A designed helical binder for a herpesvirus Bcl-2 homolog

An arginine beside a glycine, at the rim of a greasy groove, marked the binding site on this target, a herpesvirus homolog of the apoptosis regulator Bcl-2. All structures and binding effects here were computed, and would need confirming by experiment.

Target: MSHKKSGTYWATLITAFLKTVSKVEELDCVDSAVLVDVSKIITLTQEFRRHYDSVYRADYGPALKNWKRDLSKLFTSLFVDVINSGRIVGFFDVGRYVCEEVLCPGSWTEDHELLNDCMTHFFIENNLMNHFPLEDIFLAQRKFQTTGFTFLLHALAKVLPRIYSGNVIYV

Starting binder: EAEEFLEVFEEIEDESEEEKEEKIEEEFEESDFDLFFLLFFLKAFGYSESWEEIVYRAFFRFLIRRFKRVLEEEEEE

In silico complex, binder last:
């Protein structure tokens, strides 16, 4: 159900995401479903930061120093061979980093508009939404969700005989 | 999918954390490994939190490698 949302939904979501991480007080008249999804994506990007903040800043900052020149090329490089949900969260994390570490918080400037336009056009033109089952991804990160757990158990059933072929332990 | 993950983890189970990280980073670069399906797999098979940390670090290094490749190309022009 959530994976069949329109390009307009995702454009609205990307703008709301960028405004939220930029600490802009006023969001347009945004559907509560969008705001819930924004919160999930923020949580996913913060997970990256939590694990490797010092290494992250040392290497990520220099790579994004000239983001206005390079951003579209960075996205193209990230997705040239494969589109998957891990890389899409990486895509959102780039946007979050620029807003939090490069641009001024508390206002929505011409630079924020440029970032928003670049991310929105890339996301929609490459149909990234088709590879982004956000509810399943988010539940996976929070552990023990019935839908995600059932899917994982079915995937494991295909390989369980291989894993335990040399053991007496039954799973 | 899950079979590919098992082969990688079995190959490197006894290596250092750094070697595990480098191998997993290579897998992100060379295959269609999705970070979140891999994290699901680790939890389902009872792998420790140290493996999750290695996987996140490997993915992050992969991401940065892709960005640095673009930066180096721009500086050469």
């Amino acid at each position: 159900m959530s994976h069949k949302k329109s390009g307009t939904y995702w454009a609205t979501l990307i703008t709301a995401f960028l405004k939220t991480v930029s600490k802009v007080e006023e969001l347009d008249c945004v559907d509560s479903a969008v705001l819930v999804d924004v919160s999930k994506i923020i949580t996913l990007t913060q997970e990256f930061r939590r694990h490797y903040d010092s290494v992250y800043r040392a290497d990520y900052g220099p790579a994004l120093k000239n983001w206005k020149r390079d951003l579209s090329k960075l996205f193209t490089s990230l997705f040239v061979d494969v589109i998957n949900s891990g890389r899409i969260v990486g895509f959102f994390d780039v946007g979050r980093y620029v807003c939090e570490e490069v641009l001024c918080p508390g206002s929505w400037t011409e630079d924020h508009e440029l970032l928003n336009d670049c991310m929105t056009h890339f996301f929609i033109e490459n149909n990234l939404m088709n590879h982004f089952p956000l509810e399943d991804i988010f539940l996976a990160q929070r552990k023990f969700q019935t839908t995600g757990f059932t899917f994982l158990l079915h995937a494991l059933a295909k390989v369980l005989p291989r894993i335990y072929s040399g053991n007496v332990i039954y799973v | 999918e899950a079979e590919e993950f098992l082969e990688v983890f079995e190959e490197i189970e006894d290596e250092s954390e750094e070697e595990k990280e480098e191998k997993i980073e290579e897998e992100f670069e060379e295959s269609d490994f999705d970070l979140f399906f891999l994290l699901f797999f680790l939890k389902a098979f009872g792998y420790s939190e140290s493996w999750e940390e290695i996987v996140y670090r490997a993915f992050f290094r992969f991401l940065i490698r892709r960005f640095k490749r673009v930066l180096e190309e721009e500086e050469e022009e």

Mutations refer to the 77-residue binder, and target residues are labelled as such. The starting design served as the first running best.

1. The first mutant combined A44I, E53R, I54E and L63K. A44 and I54 had no steady contact, E53 grazed target H51, and L63 lay against target L78. Per the model, these mutations probably impaired recognition severely. No reliable pose emerged. Lysine may have been too polar for the groove, though any of the four could have contributed.

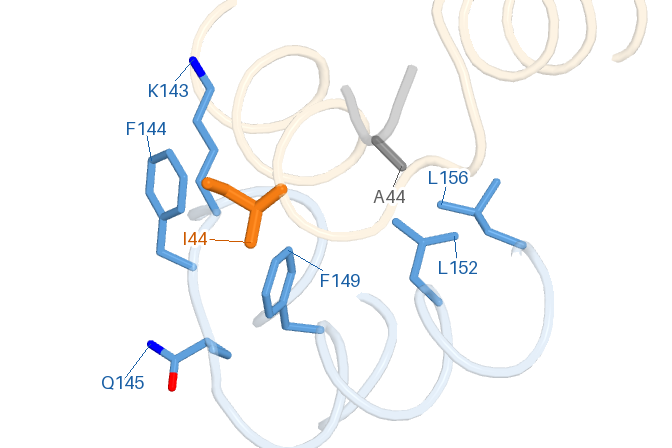
A44I overlaid on the earlier pose near target F144, F149 and L152, with the old side chain gray, the new orange and target residues blue. Dashes in these pictures mark polar contacts in a single prediction; the text goes by what most predictions agree on, which may be fewer bonds.

2. Next came F28L, F33W, R57Y and F59D. The F28 and F33 backbones hydrogen-bonded to target R87 and N84, respectively; R57 rested on target Y52, and F59 on target F48 and G86. The predicted interaction suffered badly, leaving the binder's placement uncertain. One plausible cost was putting a charge where a ring had covered nonpolar surface.

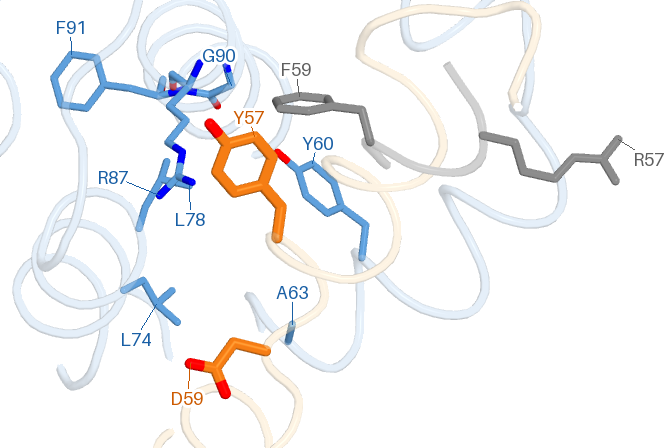
F59D and R57Y overlaid on the earlier pose, with target Y60, L78 and R87.

3. This mutant carried A2F, E29N, F40I and Y56H. A2 made no lasting contact, E29 brushed target D81, and F40 touched target A140 and L152. Y56 met target F48 and H51 and hydrogen-bonded to target Q141. Against the running best, predicted binding was far inferior, with no dependable pose. Shrinking two contacting rings may have removed too much packing.

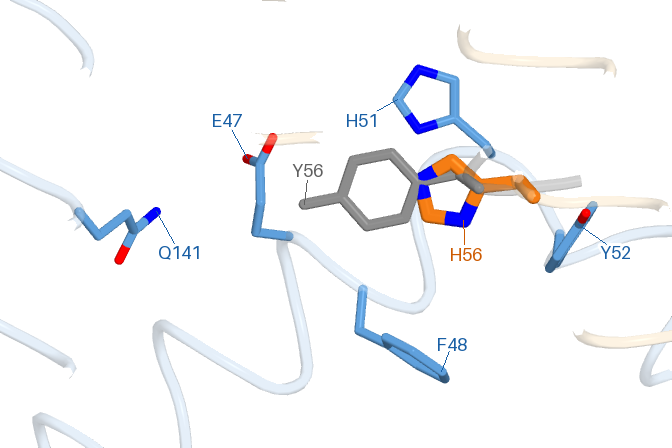
Y56H with target F48, H51, Y52 and Q141.

4. S31N altered a loop residue skimming target V82 and R87, while R57L replaced the arginine on target Y52. Per the model, the pair probably weakened recognition greatly. The complex could not be placed confidently. Leucine may have been a poor substitute for arginine's long, flat-tipped side chain against that ring.

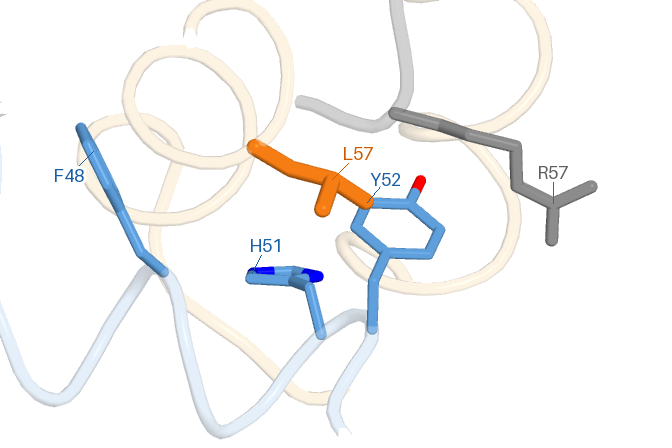
R57L overlaid on the earlier pose beside target F48, H51 and Y52.

5. F28H, D34S, F36Y and L71F came together. F28 bonded to target R87 through its backbone, D34 to the target's S85 and G86 backbone, and L71 made only glancing contacts. F36 nestled among target L44, S85, G86, V89, I137 and Q141. The modelled interaction suffered heavily and had no trustworthy pose. The F36 pocket may have lacked room for a hydroxyl.

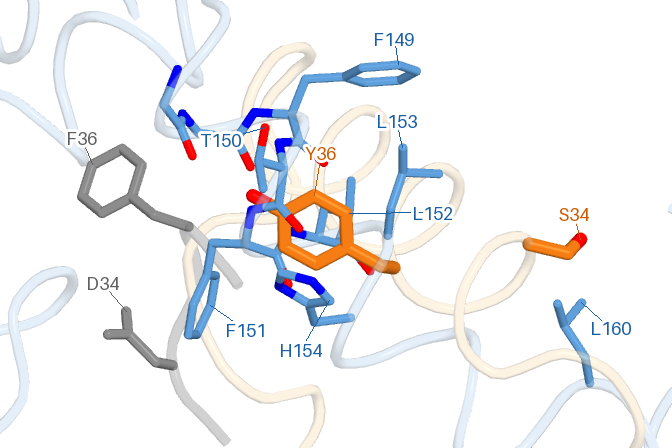
F36Y and D34S overlaid on the earlier pose, with target F149, F151 and L152.

6. D34G removed the side chain beside target N84, S85 and G86, and F45H changed a residue without steady contact. Predicted binding proved far inferior to the running best. G34 lost the hydrogen bonds, and H45 merely brushed target F149. Despite some new packing elsewhere, this suggested that aspartate helped anchor the loop by capping exposed backbone at the start of a target helix.

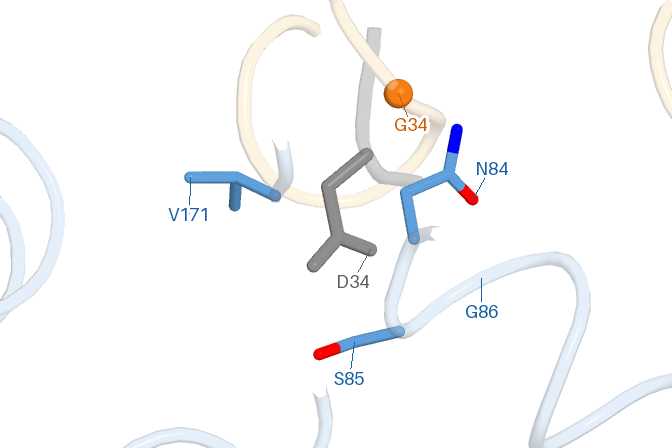
D34G with target N84, S85 and G86.

7. This mutant combined F36L, F37W, F45M and R57G. F36 filled the pocket by target L44 and V89, R57 leaned on target Y52, and neither F37 nor F45 had a steady partner. Per the model, recognition was probably much impaired, and no convincing pose formed. Leucine may have underfilled the pocket, and glycine may have loosened the helix.

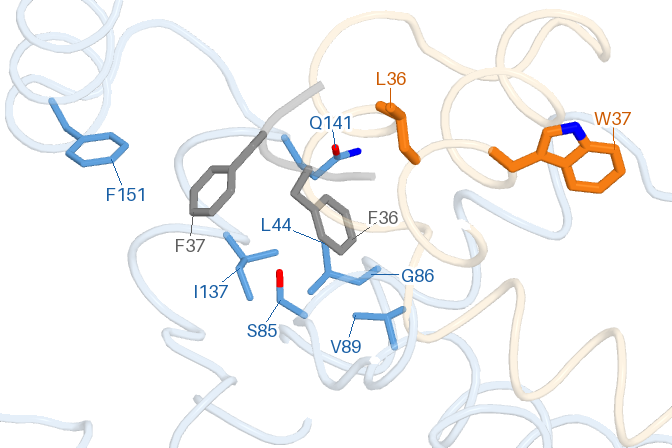
F36L and F37W overlaid on the earlier pose, with target L44, V89 and I137.

8. F36L and F45Y accompanied F59V and R66K. Besides the F36 pocket and the uncontacted F45, these involved the F59 ring on target F48 and the R66 links to target S77, L78 and D81. The computed interaction suffered sharply, without a settled pose. Smaller side chains probably left gaps, and lysine offered fewer hydrogen-bonding options than arginine.

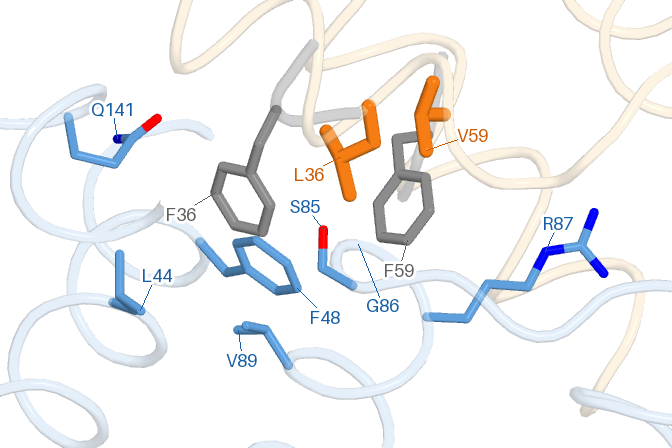
F36L and F59V overlaid on the earlier pose, with target L44, F48 and G86.

9. K43R changed a lysine grazing target K143, and I64F an isoleucine against target D59. Compared with the running best, predicted binding was inferior. R43 reached target F144 and F64 added target Y60, but D34 lost its bond to target S85 and K68 its salt bridge to target D59. The added packing apparently did not repay those losses.

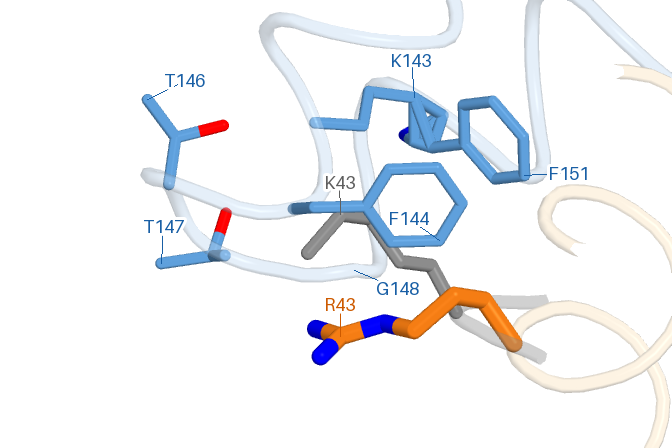
K43R with target K143, F144 and F151.

10. D32E and V70I each added one carbon, where D32 touched target V82 and V70 touched target K73 and L74. Per the model, they probably harmed recognition greatly. E32 left its partner and R66 lost a bond to target S77. However, I70 reached that serine and S31 gained hydrogen bonds to target D81 and R87, so the contacts did not explain so large a drop.

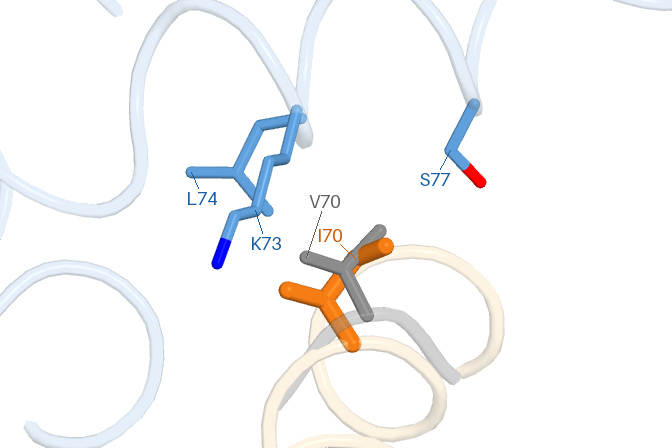
V70I with target K73, L74 and S77.

11. Next were D34E, F40Y, F60Y and V70P. D34 bonded to target S85 and G86, F40 met target A140 and L152, F60 met target Y56, and V70 met target K73 and L74. The predicted interaction suffered greatly. The pose shifted: E34 lost the S85 bond, Y40 barely reached the target, Y60 added target Y52, and P70 touched only target S77. Proline may have distorted the fourth helix.

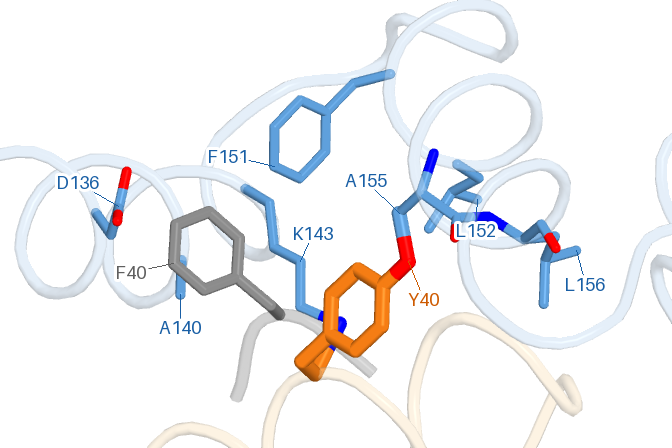
F40Y with target A140, L152 and L156.

12. This mutant carried E52V, L63M, K68R and E76P. L63 lay on target L78, K68 paired with target D59, and the glutamates had no steady contacts. Set against the running best, its predicted binding was superior, and all four mutations were carried forward. M63 reached target F48 and G90, R68 kept the salt bridge, V52 grazed target H51, and P76 stayed clear. Flexible, uncharged methionine may have suited the groove floor, though its effect was not isolated.

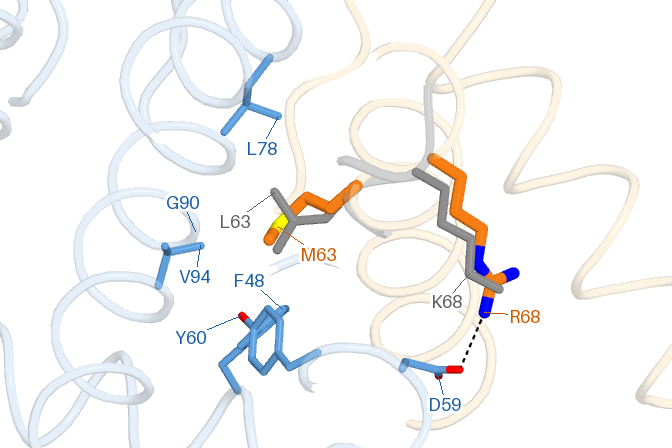
L63M and K68R with target F48, D59 and G90.

13. A2G and L35N altered residues that now brushed target V171 and rested on target G86, respectively. Per the model, they probably impaired recognition severely, leaving no credible pose. Asparagine may have been too polar there, and both replacements tend to weaken helices.

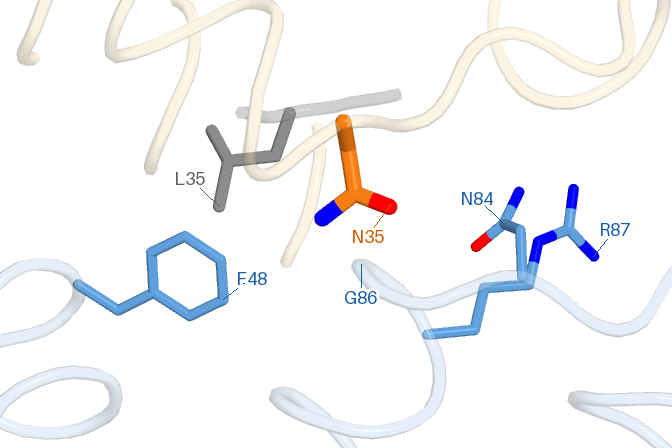
L35N with target F48, G86 and R87.

14. F37E was paired with F40Y. F37 now touched target L156 and L160, and F40 touched target A140, A155 and L156. The predicted interaction benefited, and this mutant became the running best. E37 made no steady contact, Y40 settled on target F144, and binder E53 and Y56 gained hydrogen bonds to target H51 and Y52, respectively. Trading away contacts near target L156 may have improved the seating. F40Y had also appeared in mutant 11, so its value could depend on context.

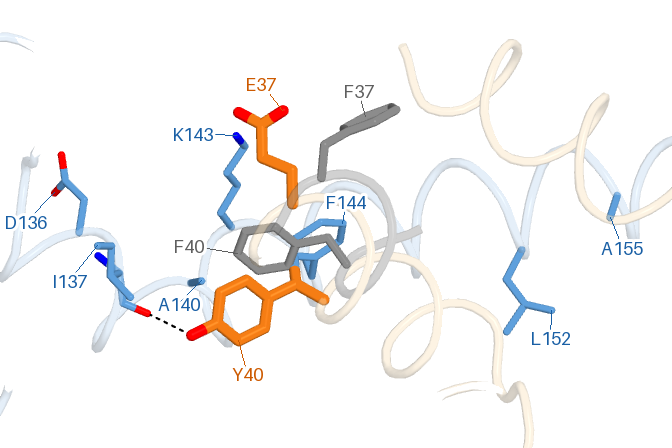
F40Y and F37E with target A140, F144 and A155.

15. D34S and F60L replaced the aspartate bonded to target S85 and G86 and a ring now contacting target F48, Y52, Y56, D59 and Y60. Predicted binding was inferior to the running best. S34 still bonded to both partners, but L60 touched only target Y52, V55 and Y60, and R57 lost its hold on target Y52. Leucine probably filled this aromatic cluster less well.

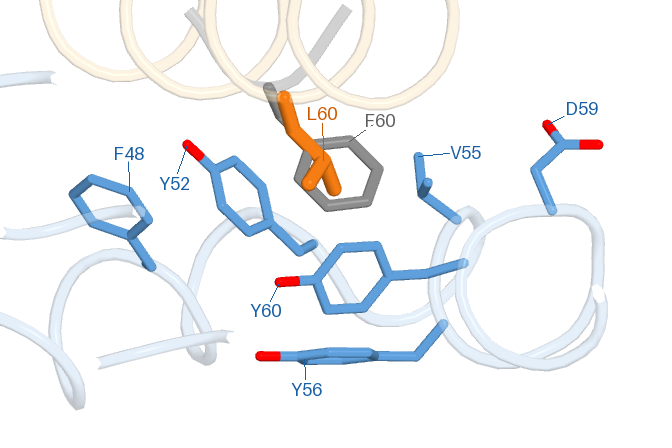
F60L with target F48, Y52, Y56 and Y60.

16. This mutant combined D34A, E37Q, F60W and L71D. D34 held the target backbone, E37 had no steady partner, F60 occupied the aromatic cluster, and L71 touched target A63. Per the model, recognition was probably greatly impaired, with no reliable pose. Alanine could not supply the side-chain hydrogen bonds, and tryptophan may have crowded the cluster.

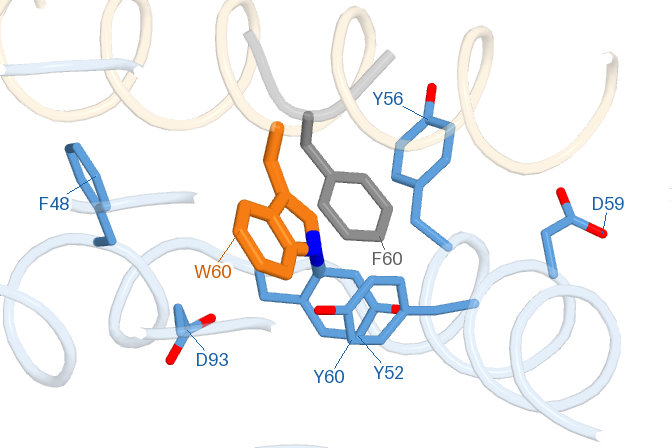
F60W with target F48, Y52, Y56 and Y60.

The best design overall was mutant 14, carrying F37E, F40Y, E52V, L63M, K68R and E76P. It had a confidently modelled interface and was predicted to bind far better than the start.

Final binder: EAEEFLEVFEEIEDESEEEKEEKIEEEFEESDFDLFELLYFLKAFGYSESWVEIVYRAFFRFMIRRFRRVLEEEEPE

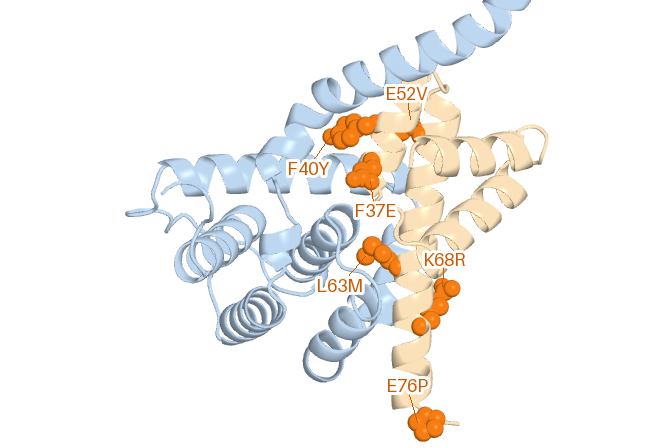
The final complex, with the target pale blue, the binder pale orange and the changed side chains as orange spheres.

The predictions favored a nonpolar core: binder F36 in the pocket by target L44 and V89, Y56, F59, F60 and M63 around target F48, and F67 against target L74 and V94. At the edges they favored binder D34 on the target's S85 and G86 backbone, R57 on target Y52, Y40 on target F144, and salt bridges from R66 and R68 to target D81 and D59. They disfavored charges in the groove, resized core rings, replacements for D34 or R57, and proline within the fourth helix. Because every mutant bundled several mutations, these preferences remained inferences.